User: An isoleucine sits in a strand of 50S ribosomal protein L30, a bacterial protein of the large ribosomal subunit, with a glutamate two places before it and a lysine a little further on. I want to learn what a nanobody needs in order to bind around it. Here are the sequences.
Target, L30: MLRIELFRSVIGQHPRNRKTVAALGLRKPHHVLEKEDTPSIRGMIHNVAHMLIVTDLTSGEVIVDARKIKRRTLTRDHKPPETH
Starting nanobody: QVQLQESGGGLVQAGDSLRLSCTTSGSTSDIFTRGWFRQAPGEEREFGASISRDGDTKYADSVKGRFTISRDNAKNTVYLQMNSLKAEDTAVYYCAASLYYIVRSSSWYAYWGQGTQVTVSS

Here is the predicted structure of the unmutated complex.
Amino acid sequence: MLRIELFRSVIGQHPRNRKTVAALGLRKPHHVLEKEDTPSIRGMIHNVAHMLIVTDLTSGEVIVDARKIKRRTLTRDHKPPETH
Amino acid sequence: QVQLQESGGGLVQAGDSLRLSCTTSGSTSDIFTRGWFRQAPGEEREFGASISRDGDTKYADSVKGRFTISRDNAKNTVYLQMNSLKAEDTAVYYCAASLYYIVRSSSWYAYWGQGTQVTVSS
Repeated sequence: MLRIELFRSVIGQHPRNRKTVAALGLRKPHHVLEKEDTPSIRGMIHNVAHMLIVTDLTSGEVIVDARKIKRRTLTRDHKPPETH
Repeated sequence: QVQLQESGGGLVQAGDSLRLSCTTSGSTSDIFTRGWFRQAPGEEREFGASISRDGDTKYADSVKGRFTISRDNAKNTVYLQMNSLKAEDTAVYYCAASLYYIVRSSSWYAYWGQGTQVTVSS
């Protein structure tokens, strides 16, 4: 079980990202829901990780925190990420 | 697309120290966390230590205070410094990488090395 919170508004996001957020069932900032830990759910989380706070309820660990992720959607395909 | 290569394993005496290295190559831009797991014969693979790109670390209680994870970003390498080794530390040590935050559960690690043997004699 995963606890998923939408941290950022979908406004201004790429249409694919808005569609992924909607597919997770998230509609507005601070909306929270629980999902089973499946490969499909993990794939969606990965694609929009910059917008989410996700907690693994089995361990209590935060596995995604949008507050700590660099804005990679603004730098697609131009150069290697400079995150290290 | 991501390849991990462990090195530094070997045979040591109880009380000794050993330093493992893990070099990452390939498409590393999405990797957020690297870690070490270990597996003794007949046991499940268990979490040892992990470090995030932001420098956050986690340790299993069994190694806390004795093991230190660190990194060298210029070399794309993480290290596991193992001090005060005990016979129960004998295991194959695996380097692993995750797209997610620093976590203990192996199910969140997508990439794995082939492992390096550490054997601690009494």
What should I know before we change anything?

Reply: That isoleucine is Ile63, the glutamate is Glu61 and the lysine is Lys68. Binder residues are numbered straight along the chain, not by an antibody scheme. The structures are computed, and so is every gain, loss or tie discussed here; none of it is measured. The starting design has no pose the prediction settles on, so its contacts can't be described yet. Each step is compared with the reference, meaning the best design so far.

User: Let's begin in CDR3, the third binding loop. Is the Y101R variant an improvement over the reference for binding L30?

Reply: No, it's predicted to be a step backward. Tyr101 gives way to a longer, positively charged arginine, but neither version has a settled pose, so no contact explains the loss. The starting design stays the reference.

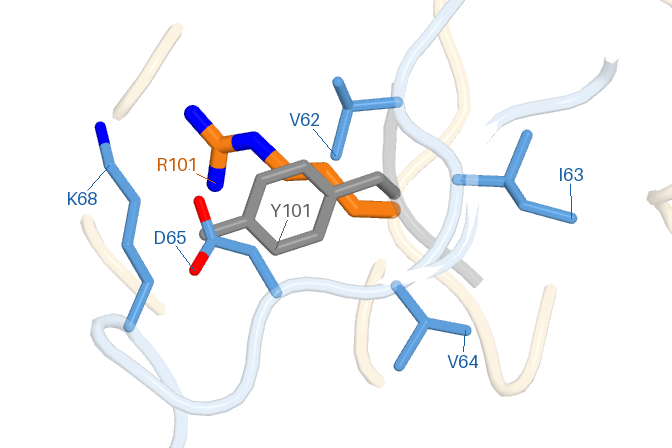
Y101R in close-up, old side chain gray, new one orange, and target residues including Ile63, Val64 and Lys68 blue. Dashes in these pictures mark polar contacts in a single prediction; the text goes by what most predictions agree on, which may be fewer bonds.

User: Now CDR1. Tell me whether the D30P variant gains or loses affinity for L30.

Reply: Neither; predicted affinity is essentially unchanged. Proline removes the acid's charge and stiffens the backbone, yet the pose is unsettled before and after, so the contacts can't say why this is tolerated. The reference doesn't change.

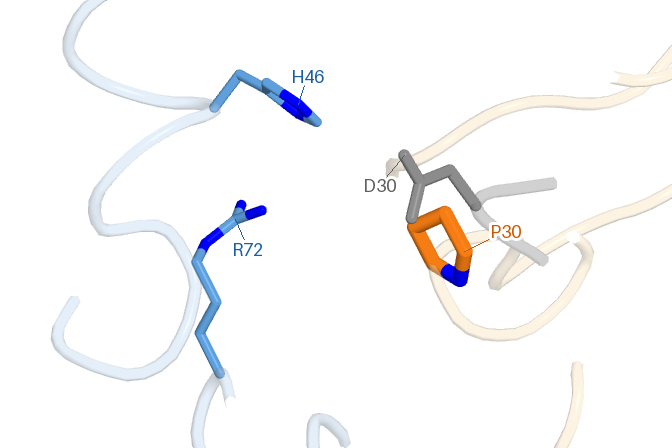
D30P in close-up, with the target's His46 and Arg72.

User: Back in CDR3, suppose the binder carries I102N and S105R together. Would its binding to L30 get stronger?

Reply: Yes, it is predicted to get stronger, and a pose now emerges. Arg105 forms salt bridges with the target's Asp37 and Asp56 and rests on Thr58, though it also lies near Arg42, which has the same charge. Asn102 sits against Glu61. A positive side chain probably suits that acidic pair, but the two substitutions came together, so neither can claim the gain. Both enter the reference.

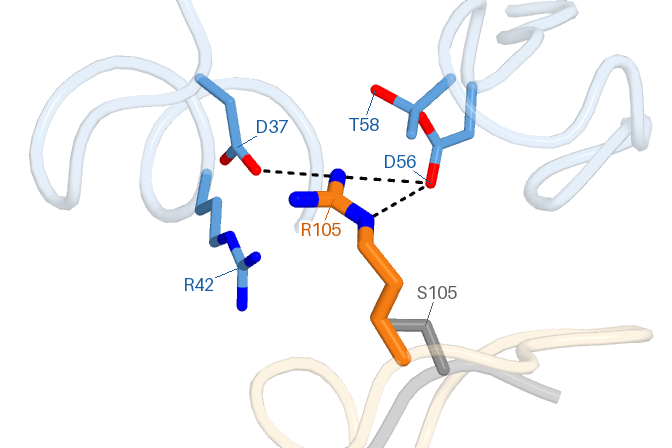
S105R in close-up, with the target's Asp37, Arg42, Asp56 and Thr58.

User: Next, a pair split between loops: D54E in CDR2 and W108Q in CDR3. Is this variant worse at binding L30 than the reference?

Reply: Yes, it is predicted to be far worse, and the pose is lost. In the reference, Asp54 makes a salt bridge with Lys68, while Trp108 covers Leu2, Arg42 and Ile63 and hydrogen-bonds to Asp56. Glutamate keeps the charge of aspartate, whereas glutamine gives up a large aromatic surface. That makes the tryptophan the likelier loss, though this step can't separate the two. The reference stands.

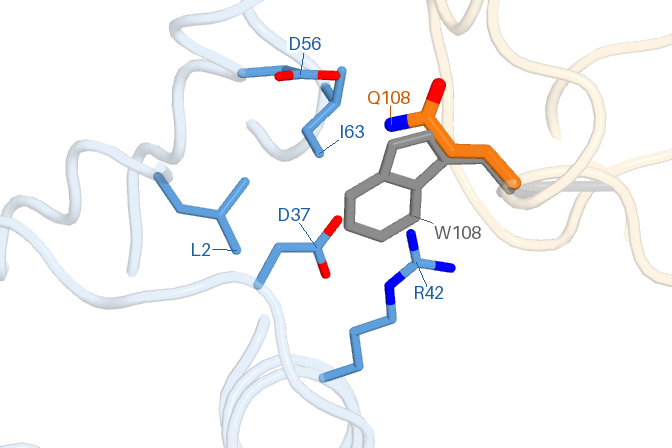
W108Q laid onto the earlier design's pose, with the target's Leu2, Arg42, Asp56 and Ile63 among the residues drawn.

User: What's the effect of V103T, in CDR3, on binding to L30?

Reply: Positive, by prediction. Val103 lies against Ile63; Thr103 instead hydrogen-bonds to Glu61, a partner valine's side chain can't serve in that way. The pose also shifts, bringing Tyr100 onto Ile63 and Arg104 against Glu61, with a hydrogen bond from Arg104's backbone. The gain may therefore owe something to the neighbors. Thr103 joins the reference.

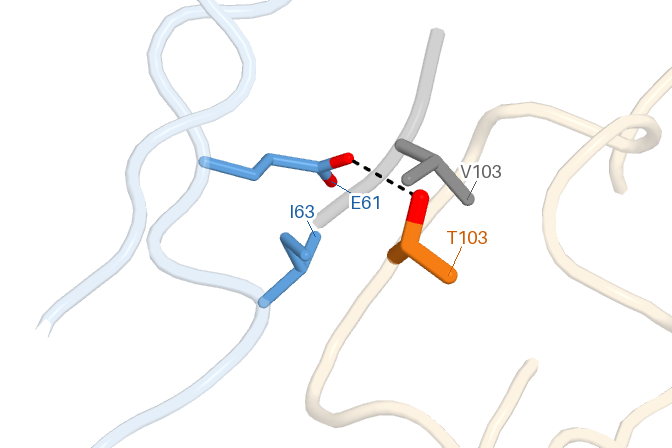
V103T in close-up, with the target's Glu61 and Ile63.

User: Staying at that position, would the T103L variant hurt the binder's grip on L30?

Reply: Yes, it is predicted to weaken binding severely. The hydrogen bond from Thr103 to Glu61 has no counterpart in leucine, and the settled pose disappears. Valine, also nonpolar, trailed threonine here too, which suggests that a small polar side chain suits this spot beside Glu61. Threonine stays.

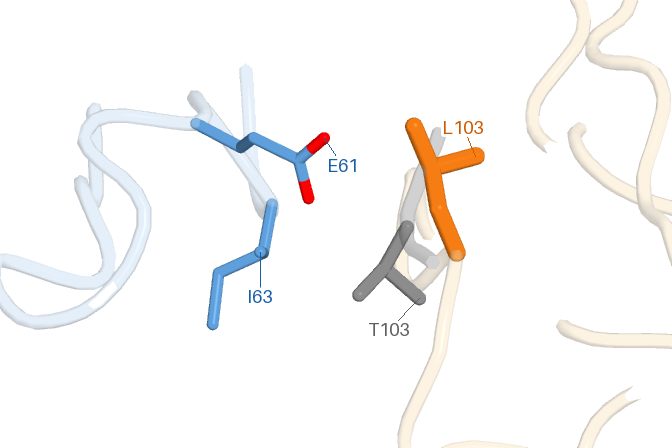
T103L in close-up, with the target's Glu61 and Ile63.

User: In CDR1, threonine and serine differ by one methyl group. Is the T33S variant an improvement over the reference for binding L30?

Reply: Yes, a predicted improvement. Neither Thr33 nor Ser33 has a lasting contact with the target, however. The pose shifts, but the contacts don't explain why that helps. Ser33 is carried forward.

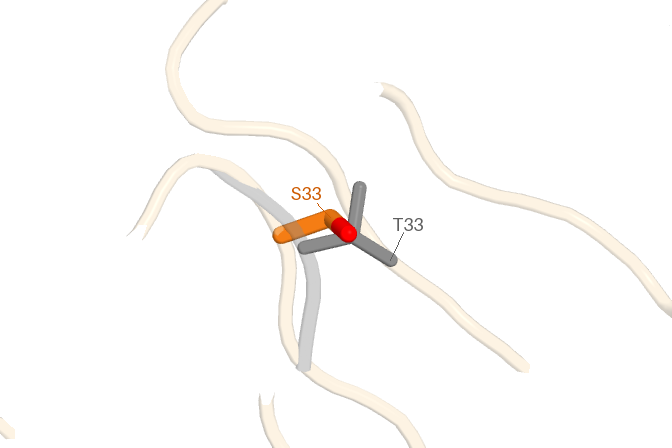
T33S in close-up, where no target residue is near enough to be drawn.

User: Return to Trp108 in CDR3. Tell me whether the W108D variant gains or loses affinity for L30.

Reply: It loses affinity, and the predicted drop is large. Trp108 covers Leu2, Arg42, Asp56 and Ile63 and hydrogen-bonds to Asp56. Aspartate is small and brings a negative charge to a place where the target already has one, and no settled pose survives. With this position changed alone, the loss belongs to the tryptophan's removal. The reference keeps Trp108.

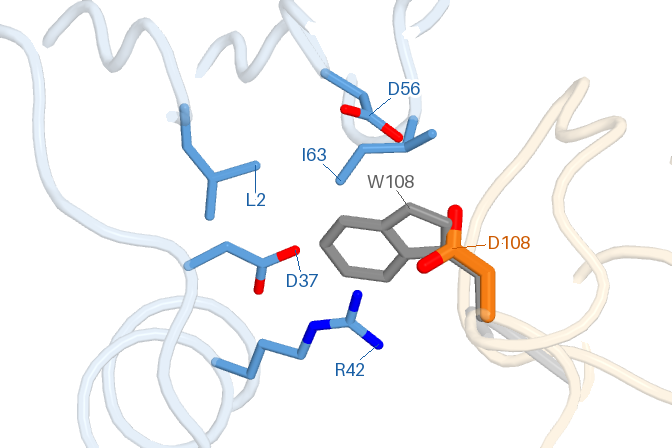
W108D laid onto the earlier design's pose, with the target's Leu2, Arg42, Asp56 and Ile63 among the residues drawn.

User: If the binder carried Y101D, in CDR3, would its binding to L30 get stronger?

Reply: Yes, it is predicted to get stronger. Tyr101 lies on Ile63 and Lys68, hydrogen-bonds to Lys68 and pairs backbone to backbone with Ile63. Asp101 keeps the backbone pairing and the contact with Ile63, and trades the lysine hydrogen bond for a salt bridge. Negative against positive is a plausible reason for the gain. Nearby, Phe32 now rests on Lys68, and the binder's Asp56 bridges to it as well. Asp101 enters the reference.

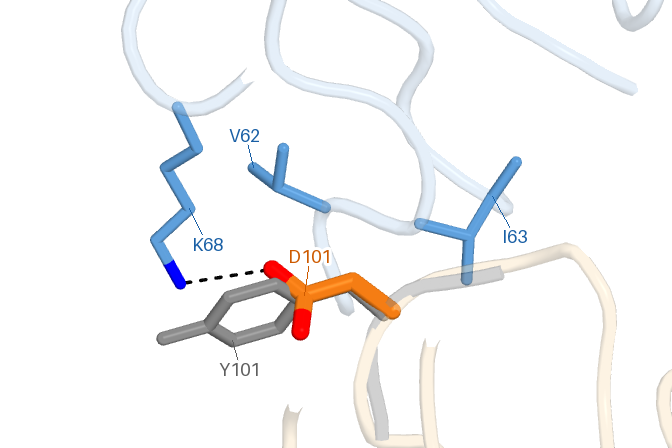
Y101D in close-up, with the target's Val62, Ile63 and Lys68.

User: At the start of CDR3, is the L99T variant worse at binding L30 than the reference?

Reply: No, it is predicted to be equivalent. Leu99 leans on His46, while the smaller Thr99 only grazes it. Tyr100 also loses its side-chain hydrogen bond to Arg42's backbone. Since the ranking hardly moves, the leucine's contact with His46 probably contributes little. Leu99 stays in the reference.

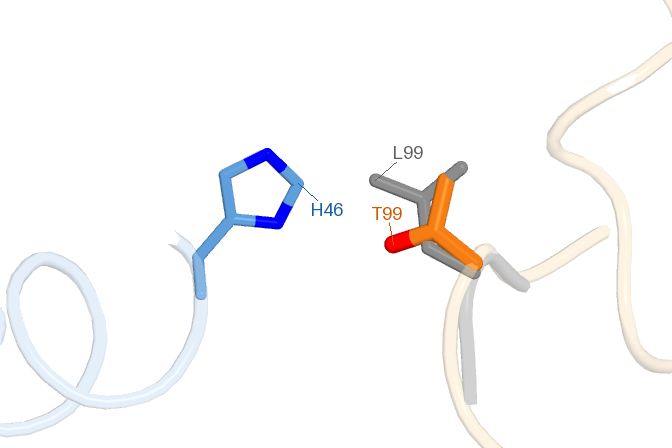
L99T in close-up, the old binder laid onto the new pose, with the target's His46.

User: What's the effect of K58W in CDR2 plus R105L in CDR3 on binding to L30?

Reply: Negative, and strongly so by prediction. Lys58 makes a salt bridge with Glu61. Arg105 makes one with Asp56 and lies along Asp56, Thr58 and Ser59, despite having Arg42 close by. The variant replaces two positive charges facing acids with uncharged side chains, a likely reason for the lost pose. How much each substitution costs can't be told. The reference keeps both charges.

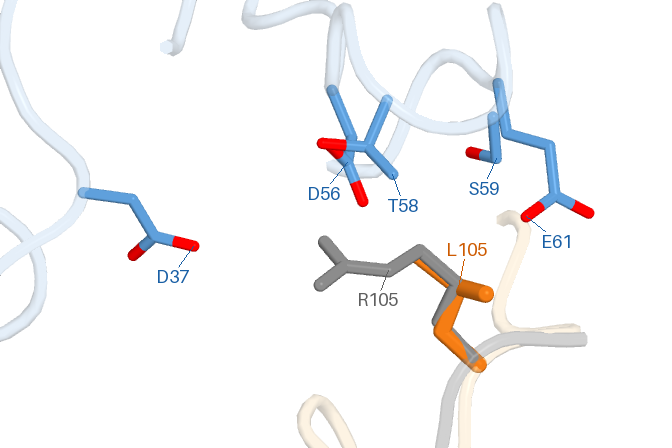
R105L laid onto the earlier design's pose, with the target's Asp37, Asp56, Thr58, Ser59 and Glu61.

User: At Asp30 in CDR1, would the D30G variant hurt the binder's grip on L30?

Reply: No, predicted binding should hold steady. Asp30 only brushes His46, and glycine has no side chain to replace even that. The salt bridge between the binder's Asp56 and Lys68 also drops out, yet the ranking stays level. Asp54 and Asp101 may still supply enough negative charge for that lysine. The reference is unchanged.

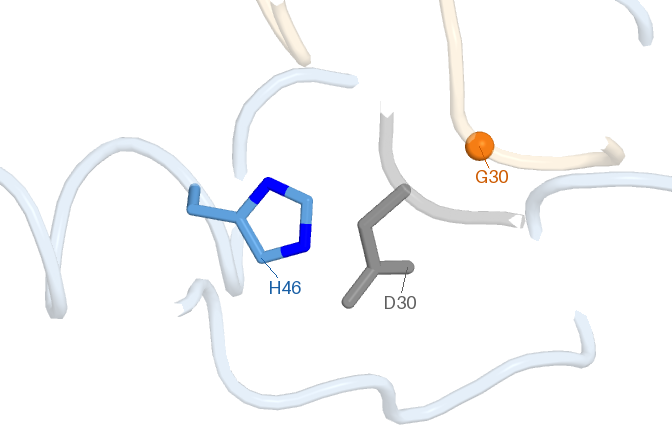
D30G in close-up, with the target's His46.

User: And with alanine there instead, is the D30A variant an improvement over the reference for binding L30?

Reply: No, it's predicted to be on par. Alanine loses the same light touch on His46. Proline, glycine and alanine all come out level with aspartate, so the side chain at this position seems to matter little. Asp30 remains.

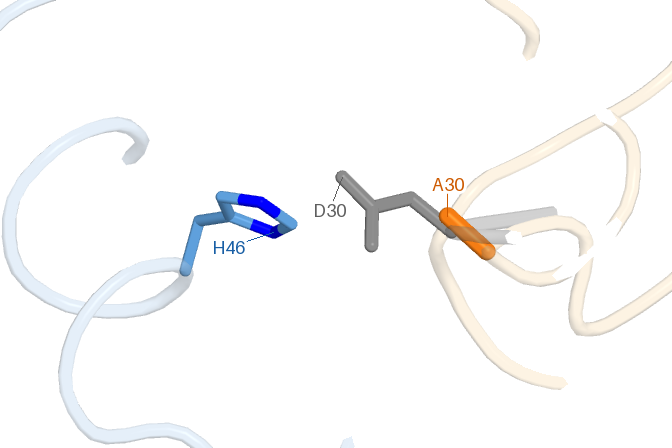
D30A in close-up, with the target's His46.

User: Asn102 is in the middle of CDR3. Tell me whether the N102Y variant gains or loses affinity for L30.

Reply: It loses affinity, by a wide predicted margin. Asn102 makes only slight contact with Glu61 and Val62, so the loss isn't one of strong contacts. Tyrosine is much larger, and a plausible reading is that its bulk is poorly accommodated, since the settled pose vanishes. Asn102 stays.

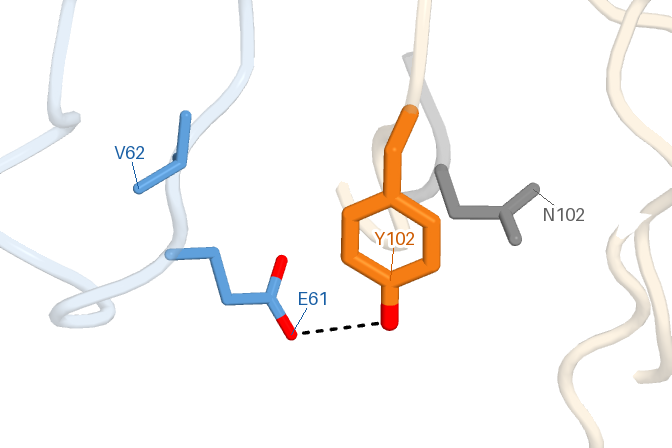
N102Y in close-up, with the target's Glu61 and Val62.

User: If the binder carried Y100F and R104K, both in CDR3, would its binding to L30 get stronger?

Reply: Yes, it is predicted to get stronger. Tyr100 sits on Ile63 and Val64 and hydrogen-bonds to Arg42's backbone. Phe100 gives up that bond but spreads over Arg42, His46, Ile63 and Val64, a fitting place for a nonpolar ring. Lys104 loses arginine's salt bridge with Glu61 while keeping the backbone hydrogen bond and the contact with that residue. The pair moves into the reference together, with the credit unassigned.

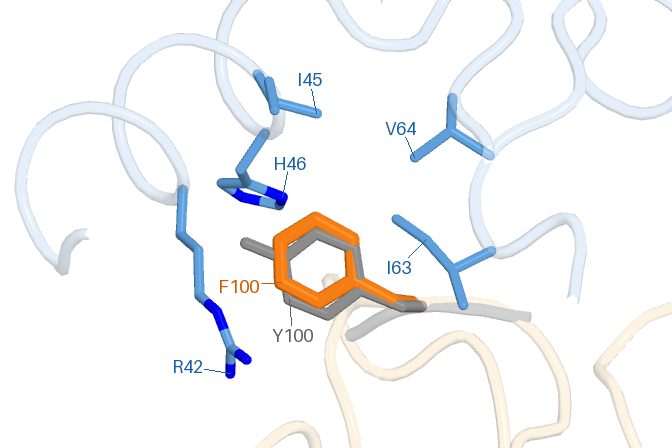
Y100F in close-up, with the target's Arg42, Ile45, His46, Ile63 and Val64.

User: Over in CDR2, is the variant with D54N and G55R worse at binding L30 than the reference?

Reply: No, it is predicted to be equivalent. Asp54 lies against Lys68 and forms a salt bridge with it; uncharged Asn54 barely reaches it. Neither Gly55 nor Arg55 has a lasting contact. Other acids near Lys68 may cover for the missing charge, though a small effect from Arg55 can't be excluded. The reference stays as it was.

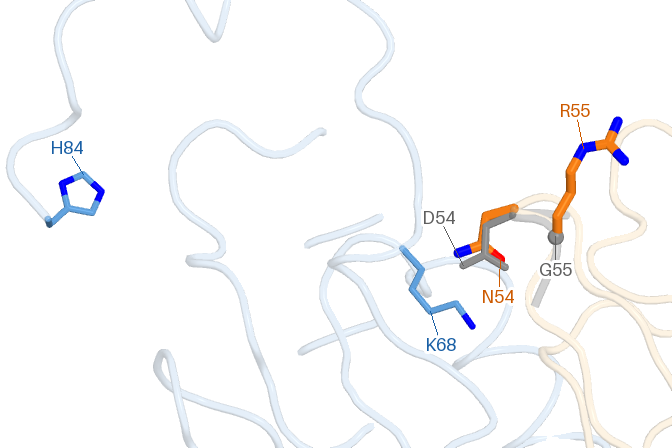
D54N and G55R in close-up, with the target's Lys68 and His84.

User: What's the effect of N102F, in CDR3, on binding to L30?

Reply: Negative, by prediction. Asn102 lightly touches Glu61 and Val62; Phe102 keeps only a faint contact with Glu61. Tyrosine failed here more heavily, so the two results together point to large aromatic side chains as a poor fit. Asn102 is retained.

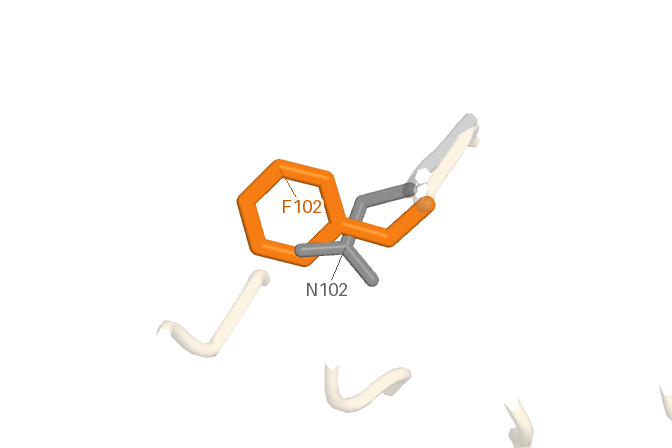
N102F in close-up, where no target residue is near enough to be drawn.

User: Would the variant carrying F100N and D101I, neighbors in CDR3, hurt the binder's grip on L30?

Reply: Yes, it is predicted to weaken binding greatly. Phe100 covers Arg42, His46, Ile63 and Val64, while Asp101 bridges to Lys68 and pairs with Ile63 through its backbone. The variant puts a polar side chain where the ring was and a nonpolar one where the charge was, which probably suits neither neighborhood. The pose is lost, and the two contributions can't be separated. Both residues stay.

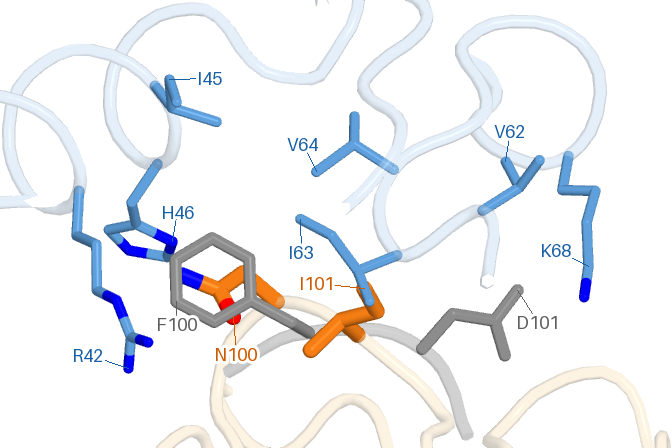
F100N and D101I laid onto the earlier design's pose, with the target's Arg42, His46, Ile63, Val64 and Lys68 among the residues drawn.

User: Is the variant with R53M in CDR2 and F100L in CDR3 an improvement over the reference for binding L30?

Reply: No, it's predicted to be a large step backward, again without a settled pose. Arg53 has no lasting contact with the target, whereas Phe100 has its broad nonpolar one. Leucine is nonpolar too but lacks the ring, so aromaticity may matter here. Because Arg53 changed as well, that remains a suspicion. The reference is kept.

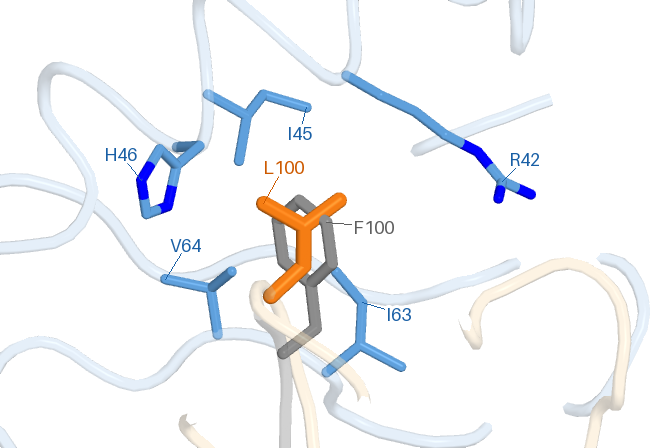
F100L laid onto the earlier design's pose, with the target's Arg42, Ile45, His46, Ile63 and Val64.

User: Which design is best overall, then, and how does it sit on L30?

Reply: It is the reference left by the Y100F and R104K step, predicted to bind far better than the starting design. It carries T33S, Y100F, Y101D, I102N, V103T, R104K and S105R, and its modelled interface is well defined.
Best design: QVQLQESGGGLVQAGDSLRLSCTTSGSTSDIFSRGWFRQAPGEEREFGASISRDGDTKYADSVKGRFTISRDNAKNTVYLQMNSLKAEDTAVYYCAASLFDNTKRSSWYAYWGQGTQVTVSS

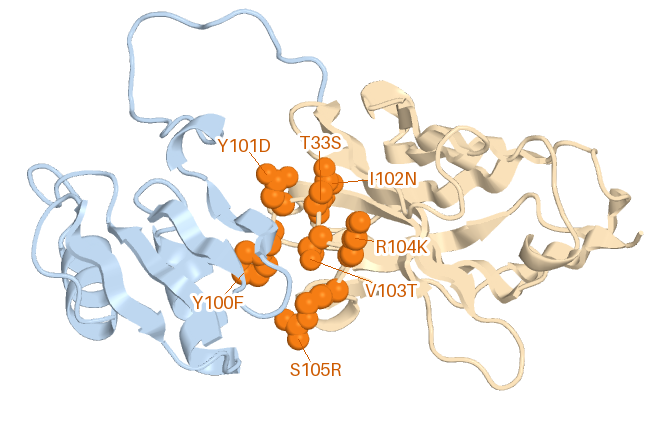
The whole complex, L30 in pale blue and the nanobody in pale orange, with side chains that differ from the start as orange spheres.

User: What does this target want from a binder?

Reply: The predictions favor a CDR3 that lays nonpolar surface over Ile63 and matches the charges around it. Trp108 is the clearest anchor, spanning Leu2, Arg42, Asp56 and Ile63; aspartate alone ruins it, and glutamine fails in company with D54E. At position 100 they favor an aromatic ring over Ile63 and Val64, with phenylalanine in the best design, though every test there came with a second substitution.

Charge comes next. Lys68 favors an acid at position 101, where aspartate beats tyrosine. Arginine also lost there, but in the starting design, which had no settled pose. Asp54 and the binder's Asp56 reach the same lysine, and the tie with D54N and G55R suggests some redundancy. Target acids Asp37 and Asp56 favor a positive Arg105, and Glu61 favors Lys58, although those two were only ever removed together.

Beside Glu61, the predictions favor threonine at 103 over valine or leucine, and asparagine at 102 over tyrosine or phenylalanine. Ser107 adds hydrogen bonds to Arg42 but was never varied. Positions 30 and 99 look forgiving in the substitutions tried, and serine at 33 helps for reasons the contacts don't show.

What to avoid, on these predictions, is shrinking Trp108, crowding position 102 with a large ring, placing a greasy side chain at 103, or stripping the positive charges that face the target's acids. Whether the best design really binds L30 is still unknown.